The target is a bacterial DUF488 domain-containing protein.

Target sequence: MLYTASFYHPDHWVGTAYRISRAHPRGQRTNWETQPFLYPSRQLLTEYRDGDVDFAGLTERYREELRTNYNWEADFQDWLNSLKPDEDYTLLCFEPEGEPCHRRVAAAWLLETLPELKLGQMR

Starting nanobody, numbered sequentially along the chain: EVQLVESGGGLVQPGGSLRLSCAASGRTDSIEHMAWYRQAPGKGRELVAGINRRGDTAYADSVKGRFTISRDNAKNTLYLQMNSLRPEDTAVYYCAAFTLTPDEDNPDDYEVDKYWGQGTLVTVSS

Backbone model:
């Protein structure tokens, strides 16, 4: 099943955890893996943080970035093919539960792209 | 460096109200997110409410409809209005701030630093 959570709430992580944010805790070892193909571009994040684009605009452009990575990056396709419907995965980023966050956009995109993957809980 | 100072805790009867404050000082322009956490005796620290730079808020299920987080950017002050208090809300309440700064080794990434206040005790008892 697919989950989302904050990397500050490890009690909400289920299965294999992937950090998909460019933000990370300073200097801490963690029990997550990274998936850079799910990172929003730095330019998009800067525009969002500065208020030049709202979350709806971030969502649209981030989905375009994911589609580009999917179409052109063999390592991303290989990772997607490694995901098993009977296993659990959690997408991690910085934002607290309930706050707008790209992790839920990434989760929705993965569920659309991998139809055998099922939704657990989005936090 | 960011420094956080909480105030407004105290003893209150069930059903009562308190308003907590957290004054932020130092490099407050790098703060992306602020939050209230609480820790009851013998328990772990839990998120109560958060607010980001854009004003989006989030609440723990146990406090939704009773607590309101807000921020005064001109005063660099975070607030928590706590209404309809219950004995279960008894805890030390902590202000937290999260800063984003560019990662020196990976300039496309950001490092997150977390800062805590010293806490303010809230006791809900008859």

The structures and the changes in binding described here are all predicted, not measured.

The first step makes two substitutions in the nanobody's CDR3, P107Y and V112M. P107 has a backbone hydrogen bond to target R42, while V112 sits among target Y8, A23, H24 and F94 and pairs its backbone with those of H24 and R26. The calculation strongly disfavors the pair, and the starting design remains the baseline. No reliable complex emerges, so there are no new contacts to inspect. Methionine may be too long for the valine's niche, but the loss of proline's rigidity could also matter.

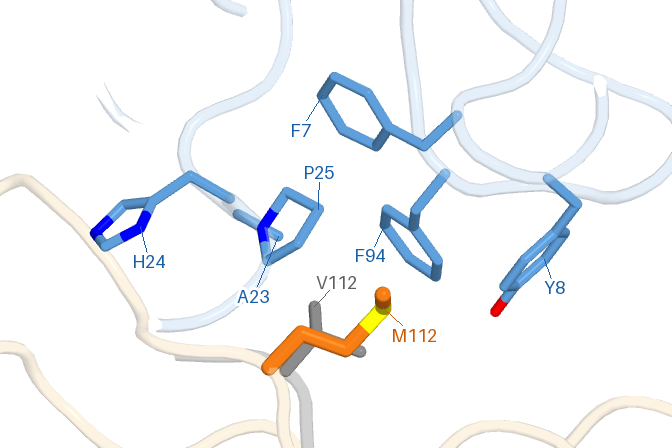
V112M, with the old side chain in gray, the new one in orange, and target residues including Y8, A23, H24 and F94 in blue. In every panel, a dashed line is a polar contact in that particular model; the discussion ignores those that don't recur across predictions.

Next, P107A alone replaces the proline whose backbone bonds to target R42. The prediction is essentially unchanged, and the baseline keeps proline. Alanine makes the same hydrogen bond, which suggests that this contact does not depend on the proline ring.

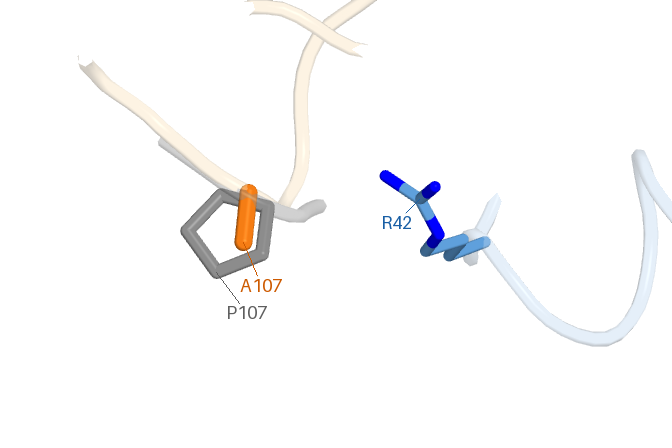
P107A beside target R42.

D108Y and V112G come together in CDR3. D108 forms a salt bridge with target R42 and a backbone hydrogen bond to R22, and V112 fills the space between target Y8, A23, H24 and F94. This design comes out behind in the prediction and is dropped. Y108 still lies against R42 but makes neither polar interaction. G112 preserves the backbone pairing and adds a hydrogen bond to Y8, yet has no side chain to supply the valine's packing. Either loss could be responsible.

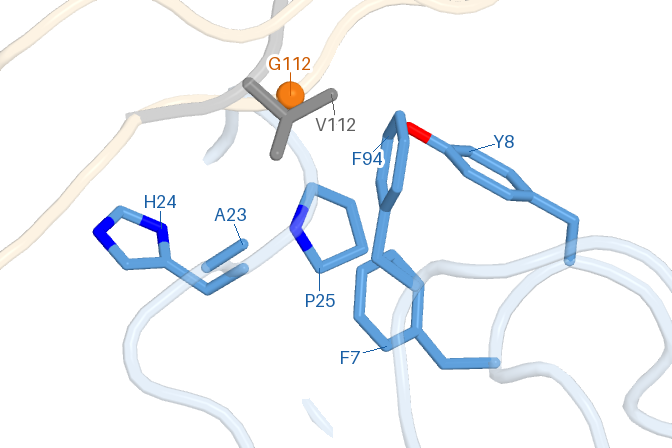
V112G among target Y8, A23, H24 and F94.

Y110W changes a CDR3 residue that pairs its backbone with target R22 and H24 and rests against A23. The modelled interaction gets stronger, and W110 enters the baseline. Tryptophan retains those contacts and also packs against target R22, R42 and L45. Its larger ring probably helps by spanning from the target's loop to the neighboring helix, where leucine and the aliphatic stems of arginine offer a suitable surface.

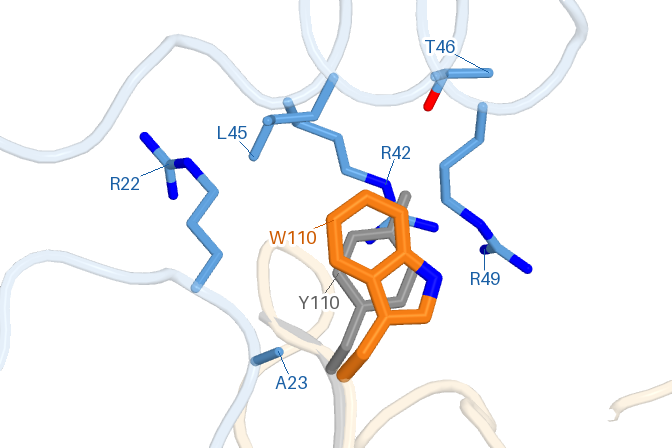
Y110W with target R22, A23, R42, L45 and R49.

The following step combines D56M in CDR2 with V112F in CDR3. D56 lies against target P100, and V112 occupies its niche by target A23 and F94. The predicted effect is strongly negative, so neither is kept. The nanobody cannot be placed with confidence. Both designs with a larger residue at 112 have now behaved this way, hinting at a tight space, although each carries a second substitution.

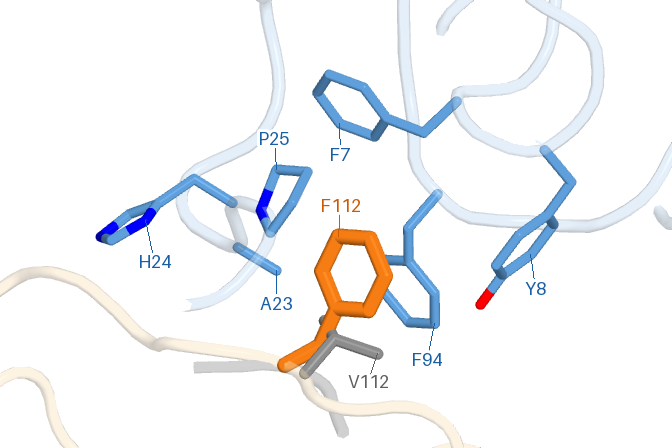
V112F surrounded by target F7, Y8, A23, H24, P25 and F94.

L100D and W110E put two carboxylates into CDR3. L100 leans on target R49, while W110 covers target R22, A23, R42 and L45. The design falls far behind in the prediction and is set aside. Again there is no dependable bound structure. Acids might seem natural partners for so many arginines, but the likely lesson is that charge cannot replace the nonpolar packing at one or both positions.

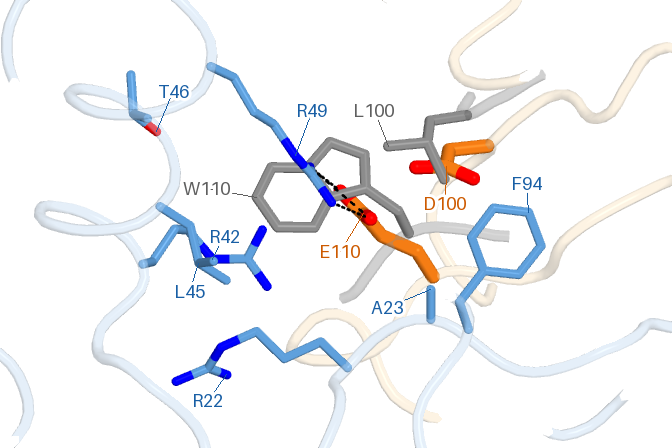
L100D and W110E near target R22, A23, R42, L45 and R49.

D103Q alters a CDR3 aspartate that hydrogen bonds to target H24. The modelled interaction weakens, and aspartate stays. Glutamine only grazes the histidine, and the hydrogen bond is gone. The shorter, charged side chain seems better placed to accept a bond from the imidazole.

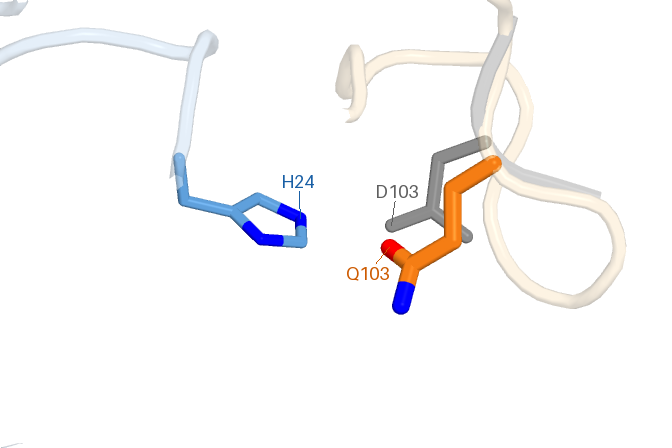
D103Q next to target H24.

D108E lengthens another CDR3 aspartate, which in the current baseline makes only marginal contact with target R22 and R42. The calculation shows no clear preference, so D108 remains. Glutamate makes a backbone hydrogen bond to R22 but no salt bridge. With the charge conserved, the extra length appears to matter little.

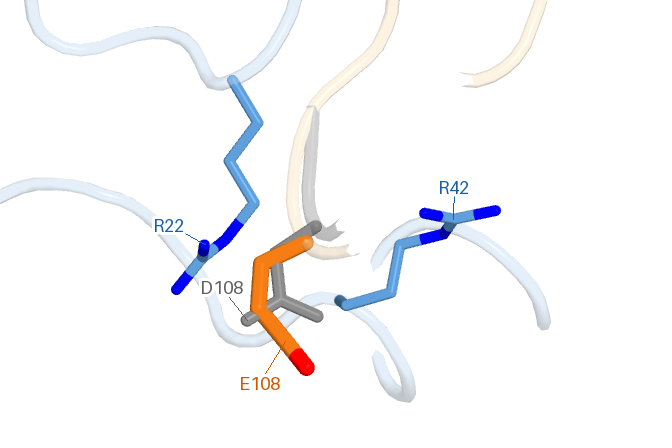
D108E with target R22 and R42.

W110Q exchanges the ring lying across target R22, A23, R42 and L45 for a polar amide. It is heavily disfavored by the calculation, and tryptophan is retained. Glutamine keeps the backbone pairing and the A23 contact, and even hydrogen bonds to target R49, but gives up the rest of the packing. Salt bridges from binder E32 to target R49 and from binder D109 to target R22 also disappear. This single substitution argues that a broad aromatic surface matters at 110, perhaps partly by holding the arginines in position for other partners.

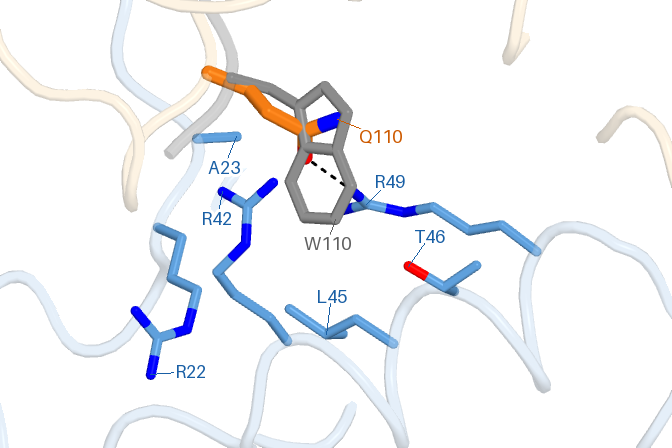
W110Q facing target R22, A23, R42, L45 and R49.

L100Y and D109T are then tried in CDR3. L100 contacts target R49, and D109 lies against target R22 and H24, forming a salt bridge with the arginine. The predicted effect is negative, leaving the baseline as it is. Y100 contacts target A23 instead of R49. T109 stays against R22 and hydrogen bonds to H24 but has no charge to offer, and binder V112 loses touch with target Y8. The missing salt bridge is a plausible cost, though it cannot be separated from the effect of the bulkier tyrosine.

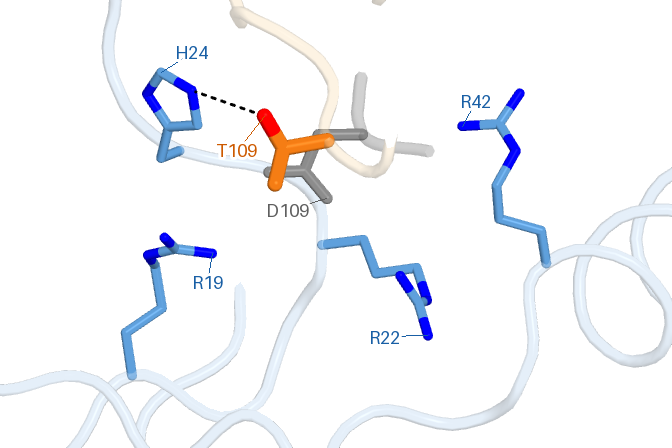
D109T with target R19, R22, H24 and R42.

In CDR2, D56I replaces the aspartate resting on target P100 with a branched hydrophobic residue. It comes out behind in the prediction and is not carried forward. Isoleucine rests on the same proline, and the interface even gains contacts elsewhere, so the contacts do not explain this result.

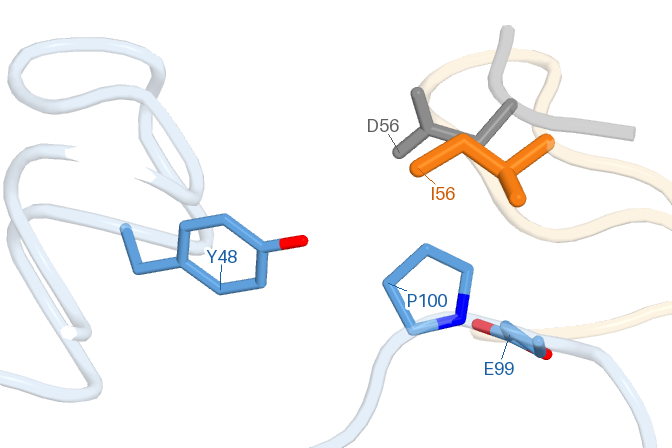
D56I near target Y48, E99 and P100.

R54N in CDR2 is paired with D108A in CDR3. R54 lies against target Y48 and hydrogen bonds to its backbone, whereas D108 only brushes target R22 and R42. The modelled interaction becomes much weaker, and both substitutions are discarded. N54 keeps the hydrogen bond but not the packing on Y48, and A108 makes a backbone hydrogen bond to R42. Losing arginine's long contact with the tyrosine may hurt, as may removing a negative charge near the target's arginines.

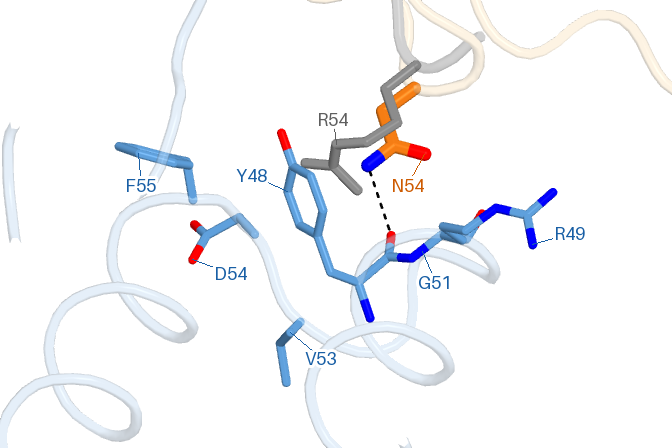
R54N beside target Y48, R49 and G51.

The next step brings H33Y in CDR1 and T57A in CDR2. H33 touches target F94 and P96 and hydrogen bonds to E99, while T57 has no consistent partner on the target. The calculation favors this design, which becomes the baseline. Y33 packs along F94, P96 and E99 without the histidine's hydrogen bond, and A57 just reaches E99. Binder N52 now hydrogen bonds to that glutamate, although the negative charge of binder D56 also comes near it. Broader aromatic coverage of this loop could explain the gain, but the smaller residue at 57 may also let CDR2 settle differently.

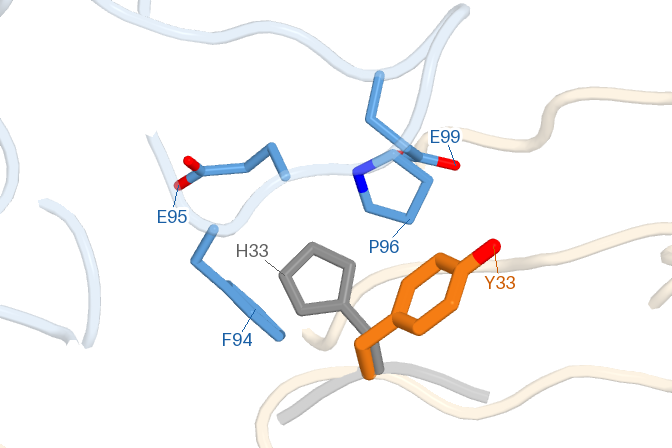
H33Y against target F94, E95, P96 and E99.

F98Y and D113Q follow in CDR3. F98 sits against target Y8 and F94, and D113 lies along target R26 in a salt bridge. The modelled interaction gets weaker, so the baseline stands. Y98 keeps both aromatic neighbors, but Q113 hardly reaches R26. The broken salt bridge is the more obvious suspect, though this pair alone cannot establish that.

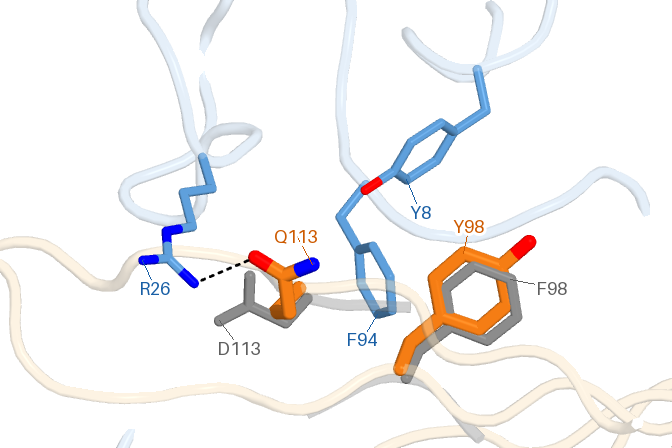
F98Y and D113Q with target Y8, R26 and F94.

E32D and R54G shorten side chains in CDR1 and CDR2. E32 forms a salt bridge with target R49 and touches F94, and R54 lies on target Y48. The design comes out far behind in the prediction and is dropped. D32 holds the salt bridge but leaves F94, while G54 loses Y48 and only skims target R49 and G51. Binder Y33 also parts from F94, and binder N52 loses its bond to target E99. Both replacements of R54 have thus removed the Y48 packing in strongly disfavored designs, which is suggestive even though neither is tested alone.

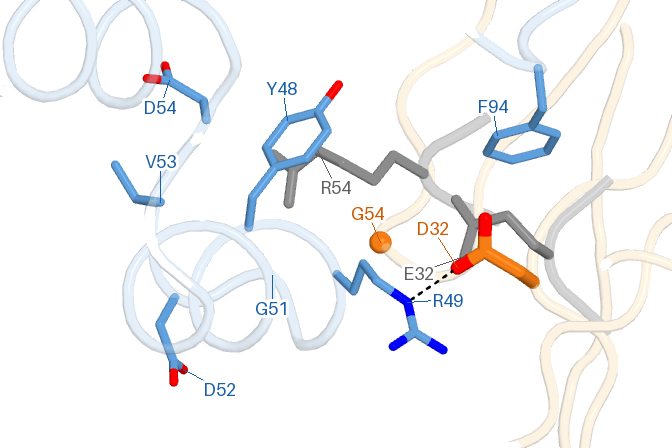
E32D and R54G with target Y48, R49, G51 and F94.

N52W in CDR2 and E111W in CDR3 introduce two tryptophans. N52 hydrogen bonds to target E99, and E111 lies against target H24 and R26, making a salt bridge with the latter. The predicted effect is positive, and both join the baseline. W52 still hydrogen bonds to E99, as an indole NH can, and packs against target F94, E95 and E99. W111 gives up the salt bridge but covers target H24, P25 and R26. Nearby, binder Y33 gains a hydrogen bond to E99, binder R53 a salt bridge to target D50, and binder R54 a contact with target G51. Binder E32 loses its salt bridge to target R49, and both it and Y33 leave F94. The added ring surface and new polar contacts apparently outweigh the losses, though the share of each tryptophan is unknown.

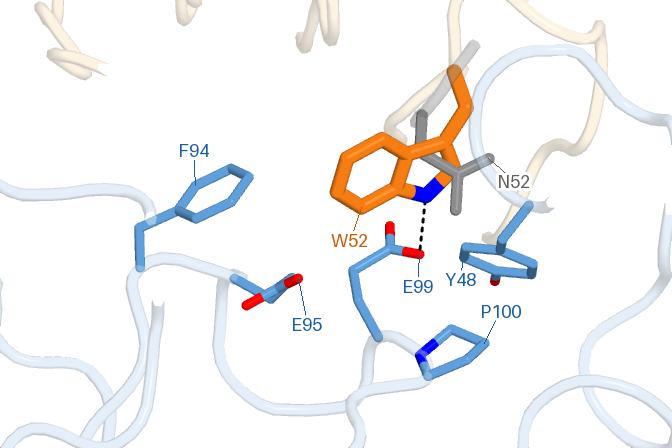
N52W among target Y48, F94, E95, E99 and P100.

F98Y is now made on its own, with the phenylalanine touching target Y8, F94 and P96. The prediction comes out about level, and F98 stays. Tyrosine keeps the same neighbors, so the ring seems to do the work and the hydroxyl adds little. This points toward D113Q as the cost in the earlier pair, although the baseline has changed since then.

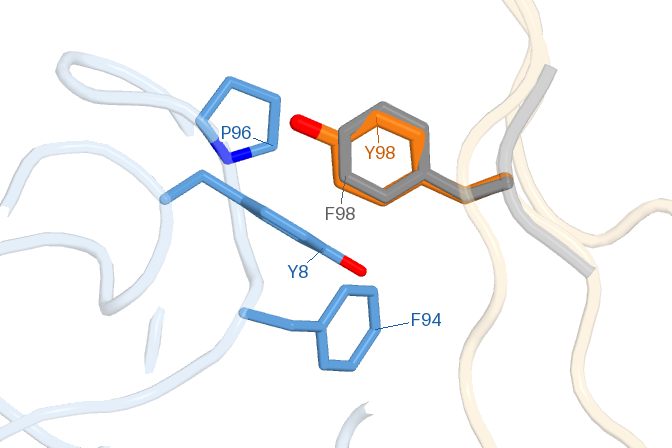
F98Y with target Y8, F94 and P96.

The best design carries H33Y, N52W, T57A, Y110W and E111W. It comes out far ahead of the starting nanobody in the prediction, with a confidently modelled interface.

Final sequence: EVQLVESGGGLVQPGGSLRLSCAASGRTDSIEYMAWYRQAPGKGRELVAGIWRRGDAAYADSVKGRFTISRDNAKNTLYLQMNSLRPEDTAVYYCAAFTLTPDEDNPDDWWVDKYWGQGTLVTVSS

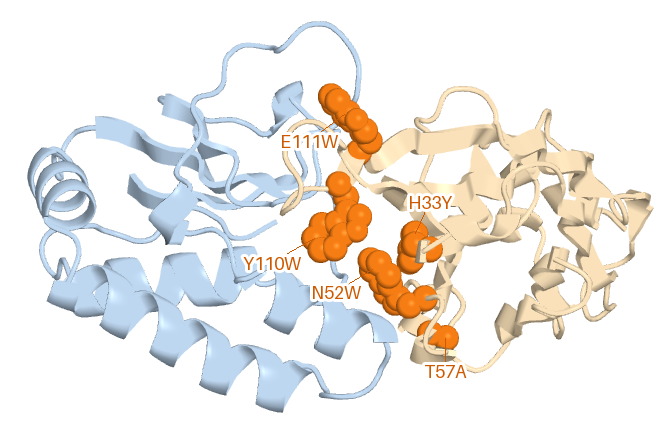
The whole final complex, with the target in pale blue, the nanobody in pale orange and the side chains that differ from the start as orange spheres.

For this target, the predictions favor a CDR3 that pairs its backbone with the target loop at R22 and H24 and covers the surrounding surface with large rings. The clearest case is tryptophan at binder position 110, reaching target R42 and L45. Beside it, the favored design has tryptophan at 111 over target H24 to R26 and a compact valine at 112, while either phenylalanine or tyrosine serves at 98. On the target loop from F94 to E99, aromatic residues that can donate a hydrogen bond appear to suit binder positions 33 and 52, though these, like W111, are only tested in pairs.

Around that core, the predictions favor keeping binder D103 for target H24. With less certainty, they favor binder D109 and D113 for target R22 and R26, binder L100 against target R49, and binder R54 against target Y48. The changes to avoid are a flexible polar residue at 110, isoleucine at 56, and probably enlarging or removing the side chain at 112, shortening R54, or neutralizing the CDR3 aspartates that pair with the target's arginines.